# Pairing a minibinder with the exposed strands of a CheX-like domain

Exposed β-strands pose a particular chemical problem: a partner must satisfy their backbone hydrogen bonds while fitting the side chains around them. On this target, a chemotaxis phosphatase CheX-like domain-containing protein from Aliidongia, those side chains ranged from hydrophobic ones on the strands to acidic ones on a neighbouring helix.

Target sequence: MSDLGITTEEAIDLAIEVWRGFLGVELVPRFDEPAHEPPESSVSGCVTLKGAWYGGIIVTLPGSLGVMVTRSVLALDDPQPEDVQDVVGELANMMAGRLKHQLPPDTQISLPMVATGDHFHLSIPGARVAMELDFAVEETPLRIRFIKVEQS

Starting minibinder, 68 residues: SAPPTFYVKDPEIGIPVLISFKDEDKPVRVTLRGSVPEDGKVYLVVYDEDGEEYYAPAEDVVEVSLLL

Predicted starting complex, target first:
């Protein structure tokens, strides 16, 4: 068992279910991920958790994928940056909410923060990556990280 | 490359963060409310620990760490 209260397989299944249900896309797990930075600007949604453990979930998509899924979810031909930010934030929120339901009931999640761009990093002070899941949607890579603070 | 932009769901409340800027040794502790464009640049809208609202250049951001 991972120290997050769910196994890697459970986290993969959770992600696949949220992405299918909310975005209408199929995630394909990648087990031999290359160590590289994305070739384009990305959009990341982050939600923190407090309770059973302290940390967060960070969902990172290439910008082009963010636009694609937003177009589908909101039925918009030309979504604005704010629309993409709303959808990515809700995706992170739904991931965290599904995880919360598998954890003790005093687990709290934050409202999402969404960042767009490159050449900067999102984190939580003192956190390490406890689980990193790599997926593809129609060959476009994306990453979901579960980060955890070990000092309490 | 384009400067980063930040979206905060409830900007009236904001999110407590540490921000590291390029060419600065220490991160700053602020409440992030979002970002705004001005003259082709992007600025973070932040609220410091003394309750003062500040605008900081987004192009200088290296790291944002969410405080629990």
């Amino acid at each position: 068992m991972s120290d997050l209260g769910i196994t890697t397989e459970e986290a993969i299944d959770l992600a696949i279910e949220v992405w299918r249900g909310f975005l209408g896309v199929e995630l394909v797990p990648r087990f031999d991920e290359p160590a590289h930075e994305p070739p384009e600007s990305s959009v990341s949604g982050c939600v923190t958790l407090k309770g059973a453990w302290y940390g967060g979930i960070i969902v990172t998509l290439p910008g082009s994928l963010g636009v694609m899924v937003t177009r589908s979810v909101l039925a918009l031909d030309d979504p604005q940056p704010e629309d993409v930010q709303d959808v990515v934030g809700e995706l992170a929120n739904m991931m965290a909410g599904r995880l919360k339901h598998q954890l003790p009931p005093d687990t709290q999640i934050s409202l999402p923060m969404v960042a767009t761009g490159d050449h900067f990093h999102l984190s939580i002070p003192g956190a390490r990556v406890a689980m990193e899941l790599d997926f593809a949607v129609e060959e476009t890579p994306l990453r979901i990280r579960f980060i955890k603070v070990e000092q309490s | 490359s384009a400067p980063p932009t930040f979206y905060v769901k409830d900007p009236e409340i904001g999110i407590p963060v540490l921000i590291s800027f390029k060419d600065e040794d220490k991160p700053v502790r602020v409440t992030l409310r979002g970002s705004v464009p001005e003259d082709g640049k992007v600025y973070l809208v932040v609220y410091d620990e003394d309750g003062e609202e500040y605008y900081a250049p987004a192009e200088d951001v290296v790291e944002v760490s969410l405080l629990l």

All structures and binding changes here came from a computational model that scored predicted interfaces, and none was measured.

At the start, the binder's first strand paired with target Val114 and Thr116, and its sixth with target His121 and Ser123. Each variant was built on and compared with the best design so far, called the template.

## 1. p.Leu68Ile

The binder's C-terminal Leu68 rested on target Thr48, Tyr54 and Ile124. Scoring placed the isoleucine variant about level with the template in predicted binding, and it was not kept. Ile68 retained those contacts and also reached target Lys50 and Gly55, while binder Thr5 lost its hydrogen bond to target Gln85. This patch apparently accepted either isomer.

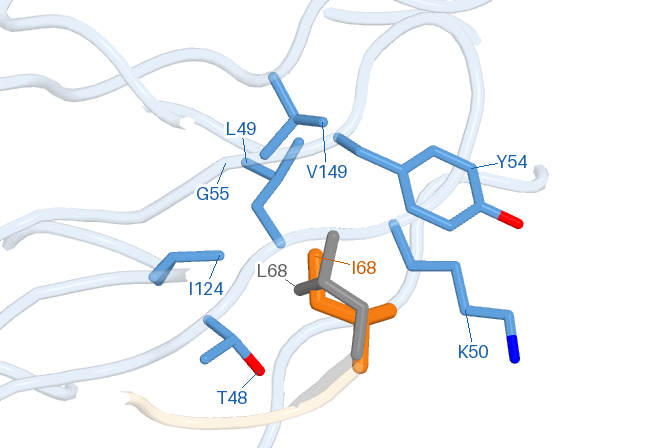
The p.Leu68Ile site near target Thr48, Tyr54 and Ile124, with the old side chain in gray, the new one in orange and target residues in blue. These views use one predicted model apiece and draw its polar contacts as dashes; a bond that most other predictions lack is treated as absent in the text.

## 2. p.Ile15Lys/p.Leu18Ala

On the binder's second strand, Ile15 touched target Met113 and Leu18 touched target Pro125. Our model estimated that the pair left binding essentially unchanged, so the template stayed. Lys15 still lay against Met113 and hydrogen-bonded to target Ser110 and the Leu111 backbone, whereas Ala18 made no lasting contact. Binder Ser1 and Thr5 lost side-chain hydrogen bonds. Gains and losses may have cancelled.

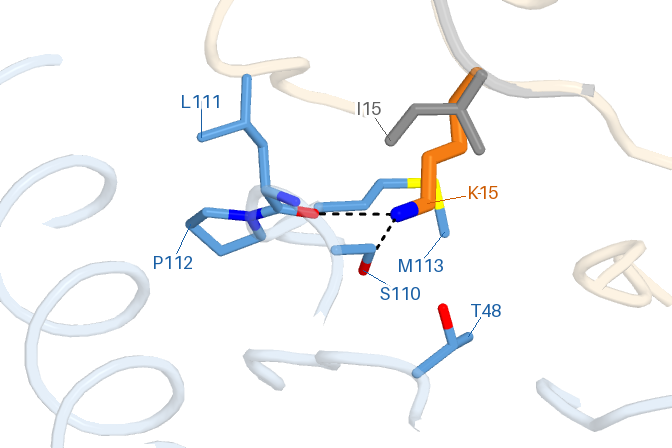
The p.Ile15Lys mutation with target Ser110, Leu111 and Met113.

## 3. p.Ser1Asn/p.Leu66Ile

Binder Ser1 hydrogen-bonded to target Asp118. Leu66, on the sixth strand, contacted target Cys46, Thr48 and Met113 and paired with the Ser123 backbone. These mutations were predicted to make little difference to binding and were set aside. Asn1 only grazed target Asp118 and His119, while Ile66 preserved leucine's contacts and added target Leu122, as might be expected of a conservative swap.

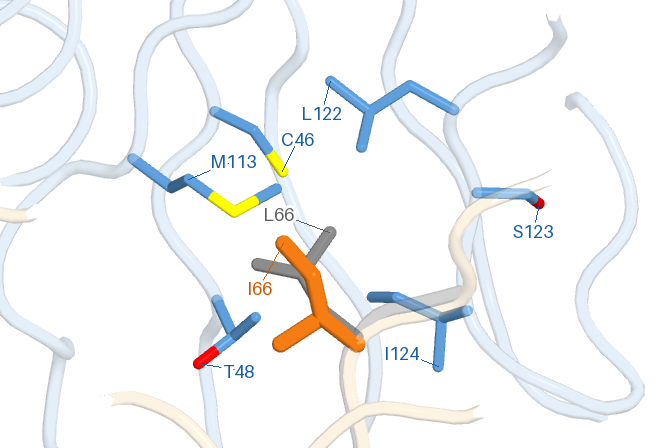
The p.Leu66Ile mutation with target Cys46, Thr48, Met113 and Leu122.

## 4. p.Tyr7Lys/p.Leu66Val

Binder Tyr7, on the first strand, lay against target Gln85, Asp86 and Val114 and hydrogen-bonded to Asp86. Leu66 covered target Cys46, Thr48 and Met113. Bearing both substitutions, the binder was predicted to bind much more strongly, and it became the template.

Lys7 formed a salt bridge with Asp86 and kept the backbone pairing with Val114. Nearby, binder Lys9 gained contact with target Leu111 and a backbone bond to Pro112. Val66 packed only against Thr48 but stayed paired with target Ser123. A flexible cation plausibly suited the acidic helix better than a phenol, although this variant alone could not separate the two mutations.

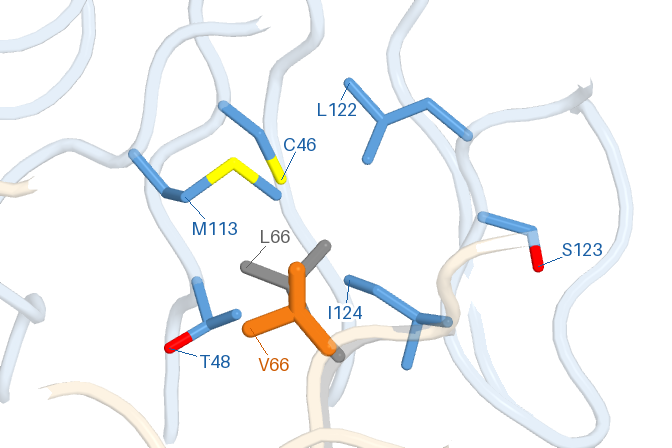
The p.Leu66Val mutation with target Cys46, Thr48, Met113 and Ser123.

## 5. p.Ser1Met/p.Glu59Asp

Binder Ser1 hydrogen-bonded to target Asp118, while Glu59, in a loop, had no persistent target contact. Scoring put the pair below the template in predicted binding, and it was dropped. Met1 merely brushed target His119, and Asp59 remained out of contact. The missing hydrogen bond was a doubtful explanation, since variant 3 had lost it without apparent cost, and neither mutation could be blamed individually.

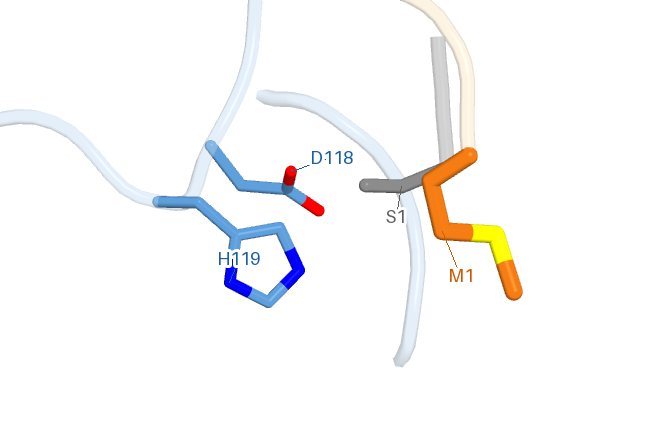
The p.Ser1Met mutation with target Asp118 and His119.

## 6. p.Ser65Gly

In the template, Ser65 on the binder's sixth strand hydrogen-bonded to target Ser123 and touched Pro125. Our model estimated that glycine boosted binding, and this variant became the template. Gly65 made only glancing contact with either residue. Elsewhere, binder Lys7 packed against target Asp86, and binder Ile15 shifted from target Met113 to Leu111. Removing the side chain may have let the strand settle more comfortably, though the local contacts did not explain the gain.

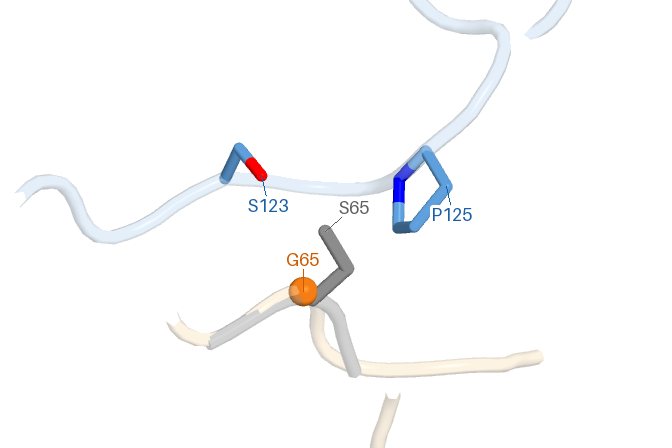
The p.Ser65Gly mutation with target Ser123 and Pro125.

## 7. p.Thr5Val

Binder Thr5 hydrogen-bonded to target Gln85 and paired with the Thr116 backbone. Valine was predicted to impair binding and was not adopted. Val5 kept the pairing but bonded to Gln85 only through its backbone, and binder Ala2 replaced Ser1 as the partner of target Asp118. Because valine has nearly threonine's shape, the result suggested that the hydroxyl was useful here.

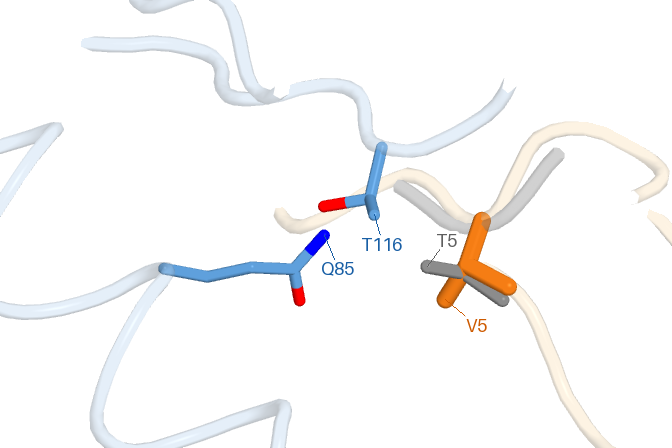
The p.Thr5Val mutation with target Gln85 and Thr116.

## 8. p.Lys9Ala/p.Val62Pro

Binder Lys9, in a loop, touched target Leu111 and Pro112 and bonded to the latter's backbone. Val62 paired with target His121. With both substitutions, the binder was expected to bind less strongly, so the template stood. Both new residues retained those contacts, but binder Ile15 left target Leu111 and Val66 left target Thr48. Proline may have strained the sixth strand, or the lost positive charge may have mattered.

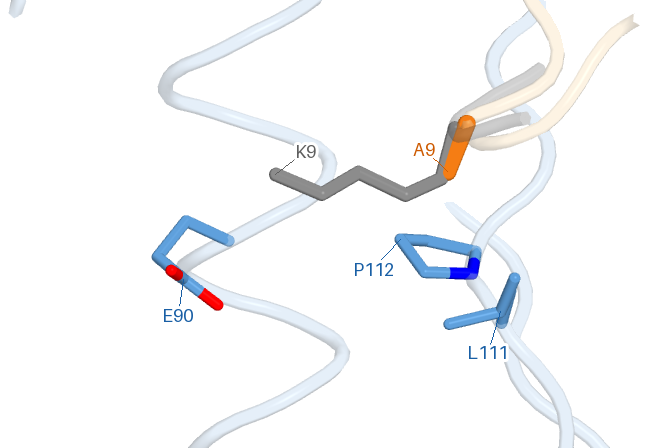
The p.Lys9Ala mutation with target Glu90, Leu111 and Pro112.

## 9. p.Lys7His

Binder Lys7 packed against target Gln85 and Asp86 and formed a salt bridge with the aspartate. Predicted binding for histidine scored below the template, and lysine stayed. His7 made an ordinary hydrogen bond to Asp86, and binder Lys9 lost its Leu111 contact and Pro112 backbone bond on the target. A shorter, mostly neutral side chain seemed an incomplete substitute for the ion pair.

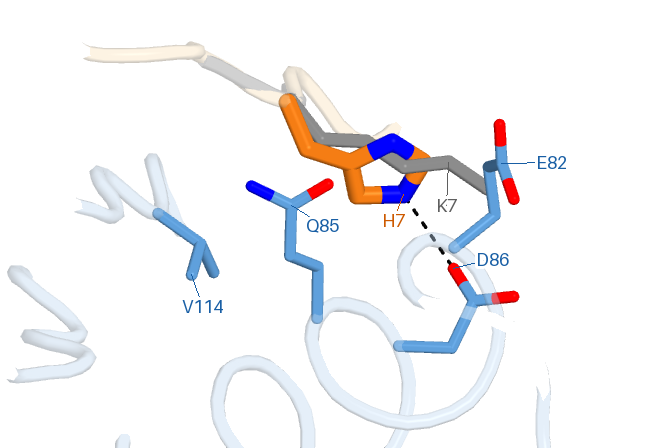
The p.Lys7His mutation with target Gln85, Asp86 and Val114.

## 10. p.Phe6Ile

Phe6, on the binder's first strand, sat against target Ala115 and Phe120. Our model estimated that isoleucine sharply diminished binding, and it was discarded. Ile6 touched target Met113 and Ala115 but no longer reached Phe120, and binder Leu32 lost Met113. New contacts along the sixth strand did not compensate. The position probably needed the ring's breadth and aromatic packing as well as hydrophobicity.

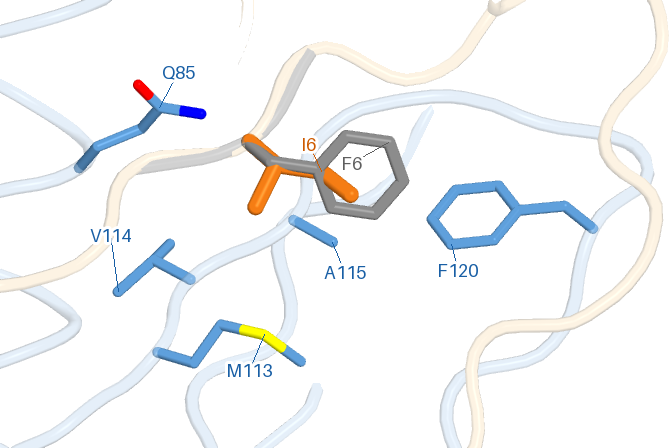
The p.Phe6Ile mutation with target Met113, Ala115 and Phe120.

## 11. p.Lys7Phe

Binder Lys7 supplied the salt bridge to target Asp86. Phenylalanine was predicted to impair binding severely and was not kept. Phe7 lay against target Gln85 and Val114 and preserved the strand pairing, but offered Asp86 nothing. Binder Lys9 again lost its backbone bond to target Pro112. Leaving the carboxylate beside a nonpolar ring likely explained why this cost more than histidine.

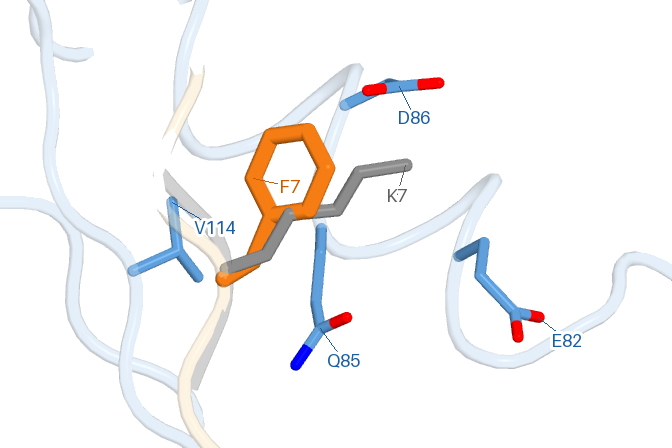
The p.Lys7Phe mutation with target Gln85, Asp86 and Val114.

## 12. p.Thr5Tyr

Binder Thr5 bonded to target Gln85 through its side chain and to Thr116 through its backbone. Bearing tyrosine, the binder had weaker predicted binding, and threonine remained. Like valine, Tyr5 bonded to Gln85 only through its backbone, and binder Ala2 took over at target Asp118. A hydroxyl apparently helped only when held close to the strand.

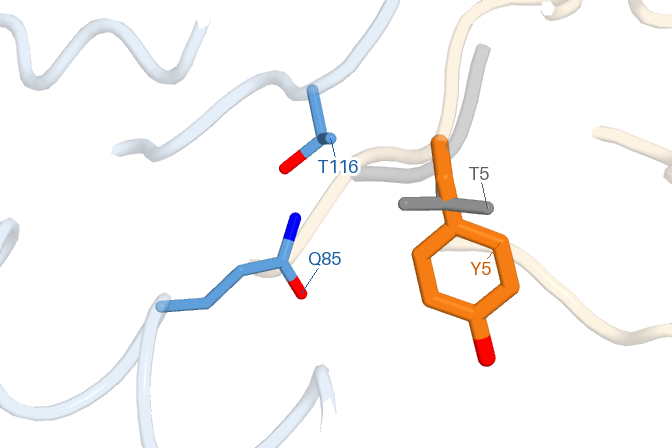
The p.Thr5Tyr mutation with target Gln85 and Thr116.

## 13. p.Ser35Pro

Ser35, on the binder's third strand, had no stable contact with the target. Scoring placed the proline variant far below the template in predicted binding, and it was dropped. Pro35 also stayed clear of the target, yet binder Lys9 lost its backbone bond to target Pro112 and other packing shifted. Proline lacks an amide hydrogen and restricts the backbone, so it may have distorted the binder's own sheet.

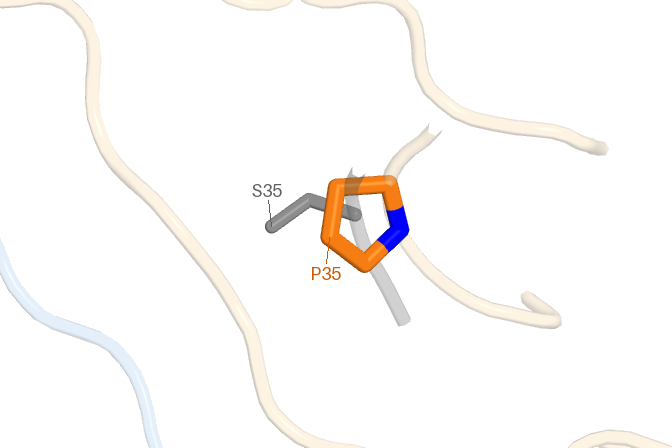
The p.Ser35Pro mutation, with no target residue near enough to be drawn.

## 14. p.Val8Asp

Val8, on the binder's first strand, only skimmed target Pro112 and Met113. Our model estimated that aspartate greatly diminished binding, so valine stayed. Asp8 made equally faint contact, while binder Ile15, Leu32 and Val66 lost their packing on target Leu111, Met113 and Thr48, respectively. Aspartate is a poor strand former, and its charge was probably costly in hydrophobic surroundings.

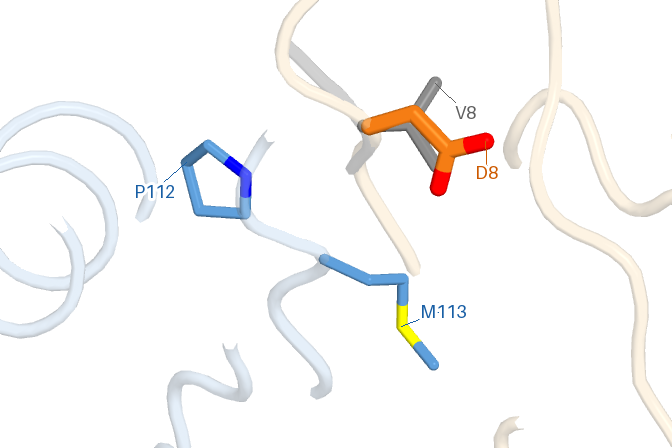
The p.Val8Asp mutation with target Pro112 and Met113.

## 15. p.Lys7Tyr

This mutation restored the starting residue in place of binder Lys7, the salt-bridge partner of target Asp86. It was predicted to impair binding and was not adopted. Tyr7 recovered its hydrogen bond to Asp86, and binder Lys9 bridged to that aspartate but gave up target Leu111 and Pro112. Because Val66 remained, the comparison supported a contribution from Lys7 itself in variant 4.

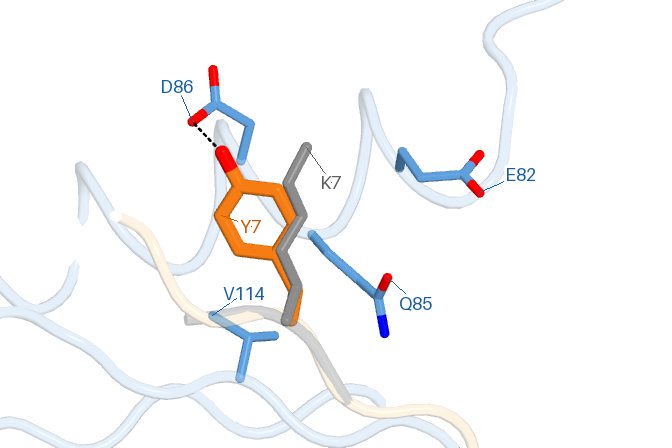
The p.Lys7Tyr mutation with target Gln85, Asp86 and Val114.

## 16. p.Ala2Asn/p.Ile13Arg

Both binder residues lay in loops, Ala2 just brushing target Asp118 and Ile13 making no lasting contact. With both substitutions, the binder was expected to bind about as strongly as the template, which was retained. Neither new side chain engaged the target further. Binder Ser1 lost target Asp118 and binder Ile15 lost target Leu111, suggesting that those contacts were dispensable.

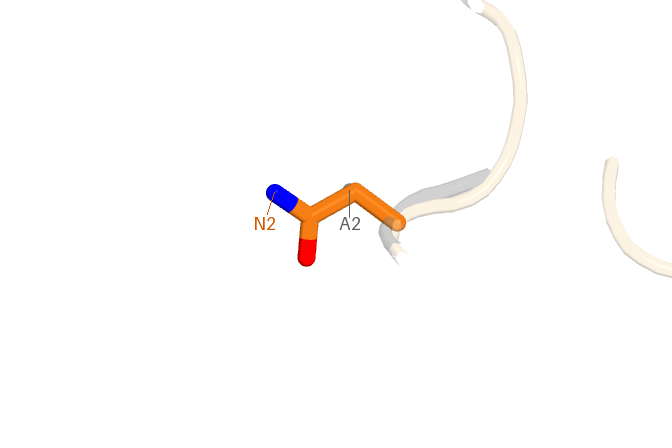
The p.Ala2Asn mutation, with no target residue close enough to appear.

## 17. p.Lys7Glu

This mutation reversed the charge of binder Lys7, which formed an ion pair with target Asp86. Scoring put its predicted binding below the template's, and lysine was kept. Glu7 preserved the Gln85 contact and Val114 pairing on the target but brought a negative charge close to Asp86. Repulsion was a plausible cause, although phenylalanine had fared worse, so polarity seemed to matter alongside charge.

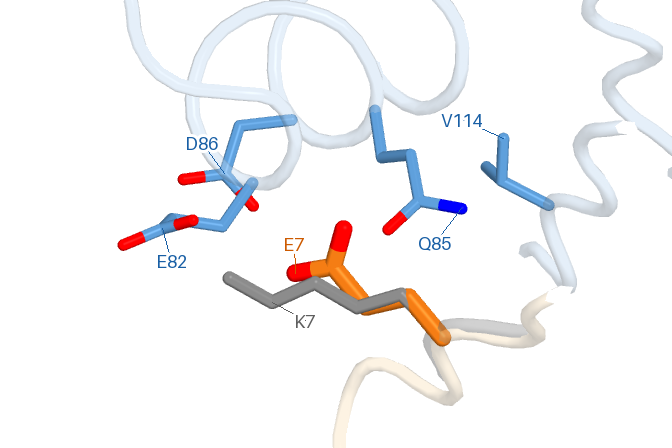
The p.Lys7Glu mutation with target Glu82, Gln85 and Asp86.

## 18. p.Val61Trp

Val61, in the loop before the binder's sixth strand, lightly touched target His119 and Phe120. Our model estimated that tryptophan markedly diminished binding, and it was discarded. Trp61 packed against Phe120, but binder Phe6 lost that same partner, and binder Val66 and Leu68 lost target Thr48 and Gly55, respectively. The indole probably crowded out a more valuable aromatic contact.

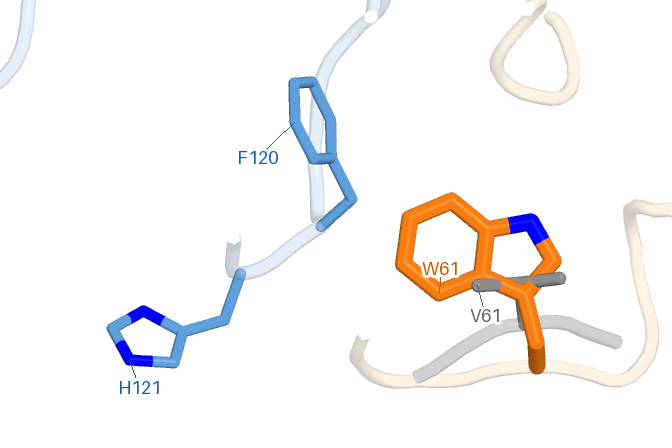
The p.Val61Trp mutation with target Phe120 and His121.

## The resulting design

The best design was variant 6, carrying p.Tyr7Lys/p.Ser65Gly/p.Leu66Val. Its predicted binding was far better than that of the starting design, and its interface was modelled with confidence.

Final sequence: SAPPTFKVKDPEIGIPVLISFKDEDKPVRVTLRGSVPEDGKVYLVVYDEDGEEYYAPAEDVVEVGVLL

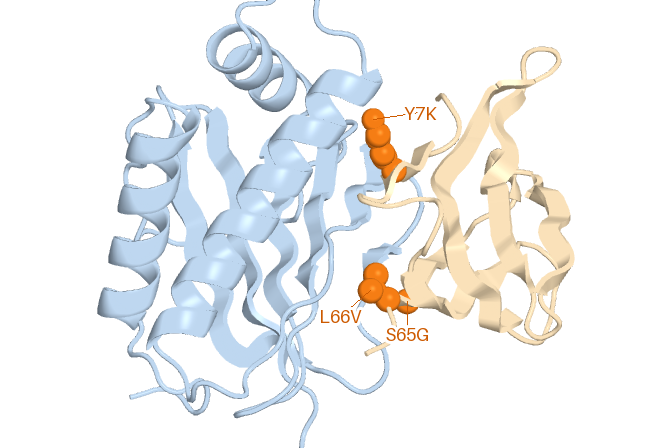
The final complex, with the target in pale blue, the binder in pale orange and side chains that differ from the start as orange spheres.

## What this target wanted from a binder

The predictions favored backbone pairing along two stretches: binder residues 5, 7 and 9 with target Thr116, Val114 and Pro112, and binder residues 62, 64 and 66 with target His121 and Ser123.

On the first strand, they favored threonine's short hydroxyl group at position 5 for target Gln85, an aromatic ring at 6 for target Phe120, and valine over aspartate at 8. At position 7, lysine facing target Asp86 outperformed every alternative tried. Toward the C-terminus, they favored glycine over serine at 65 and accepted aliphatic residues at 66 and 68 against the patch around target Thr48, although Val66 was never tested alone.

The changes to avoid, on these predictions, were a nonpolar ring or an acid facing target Asp86, a charge like aspartate's at binder position 8, proline at 35 in the supporting sheet, and bulk at 61 that competed with binder Phe6 for target Phe120.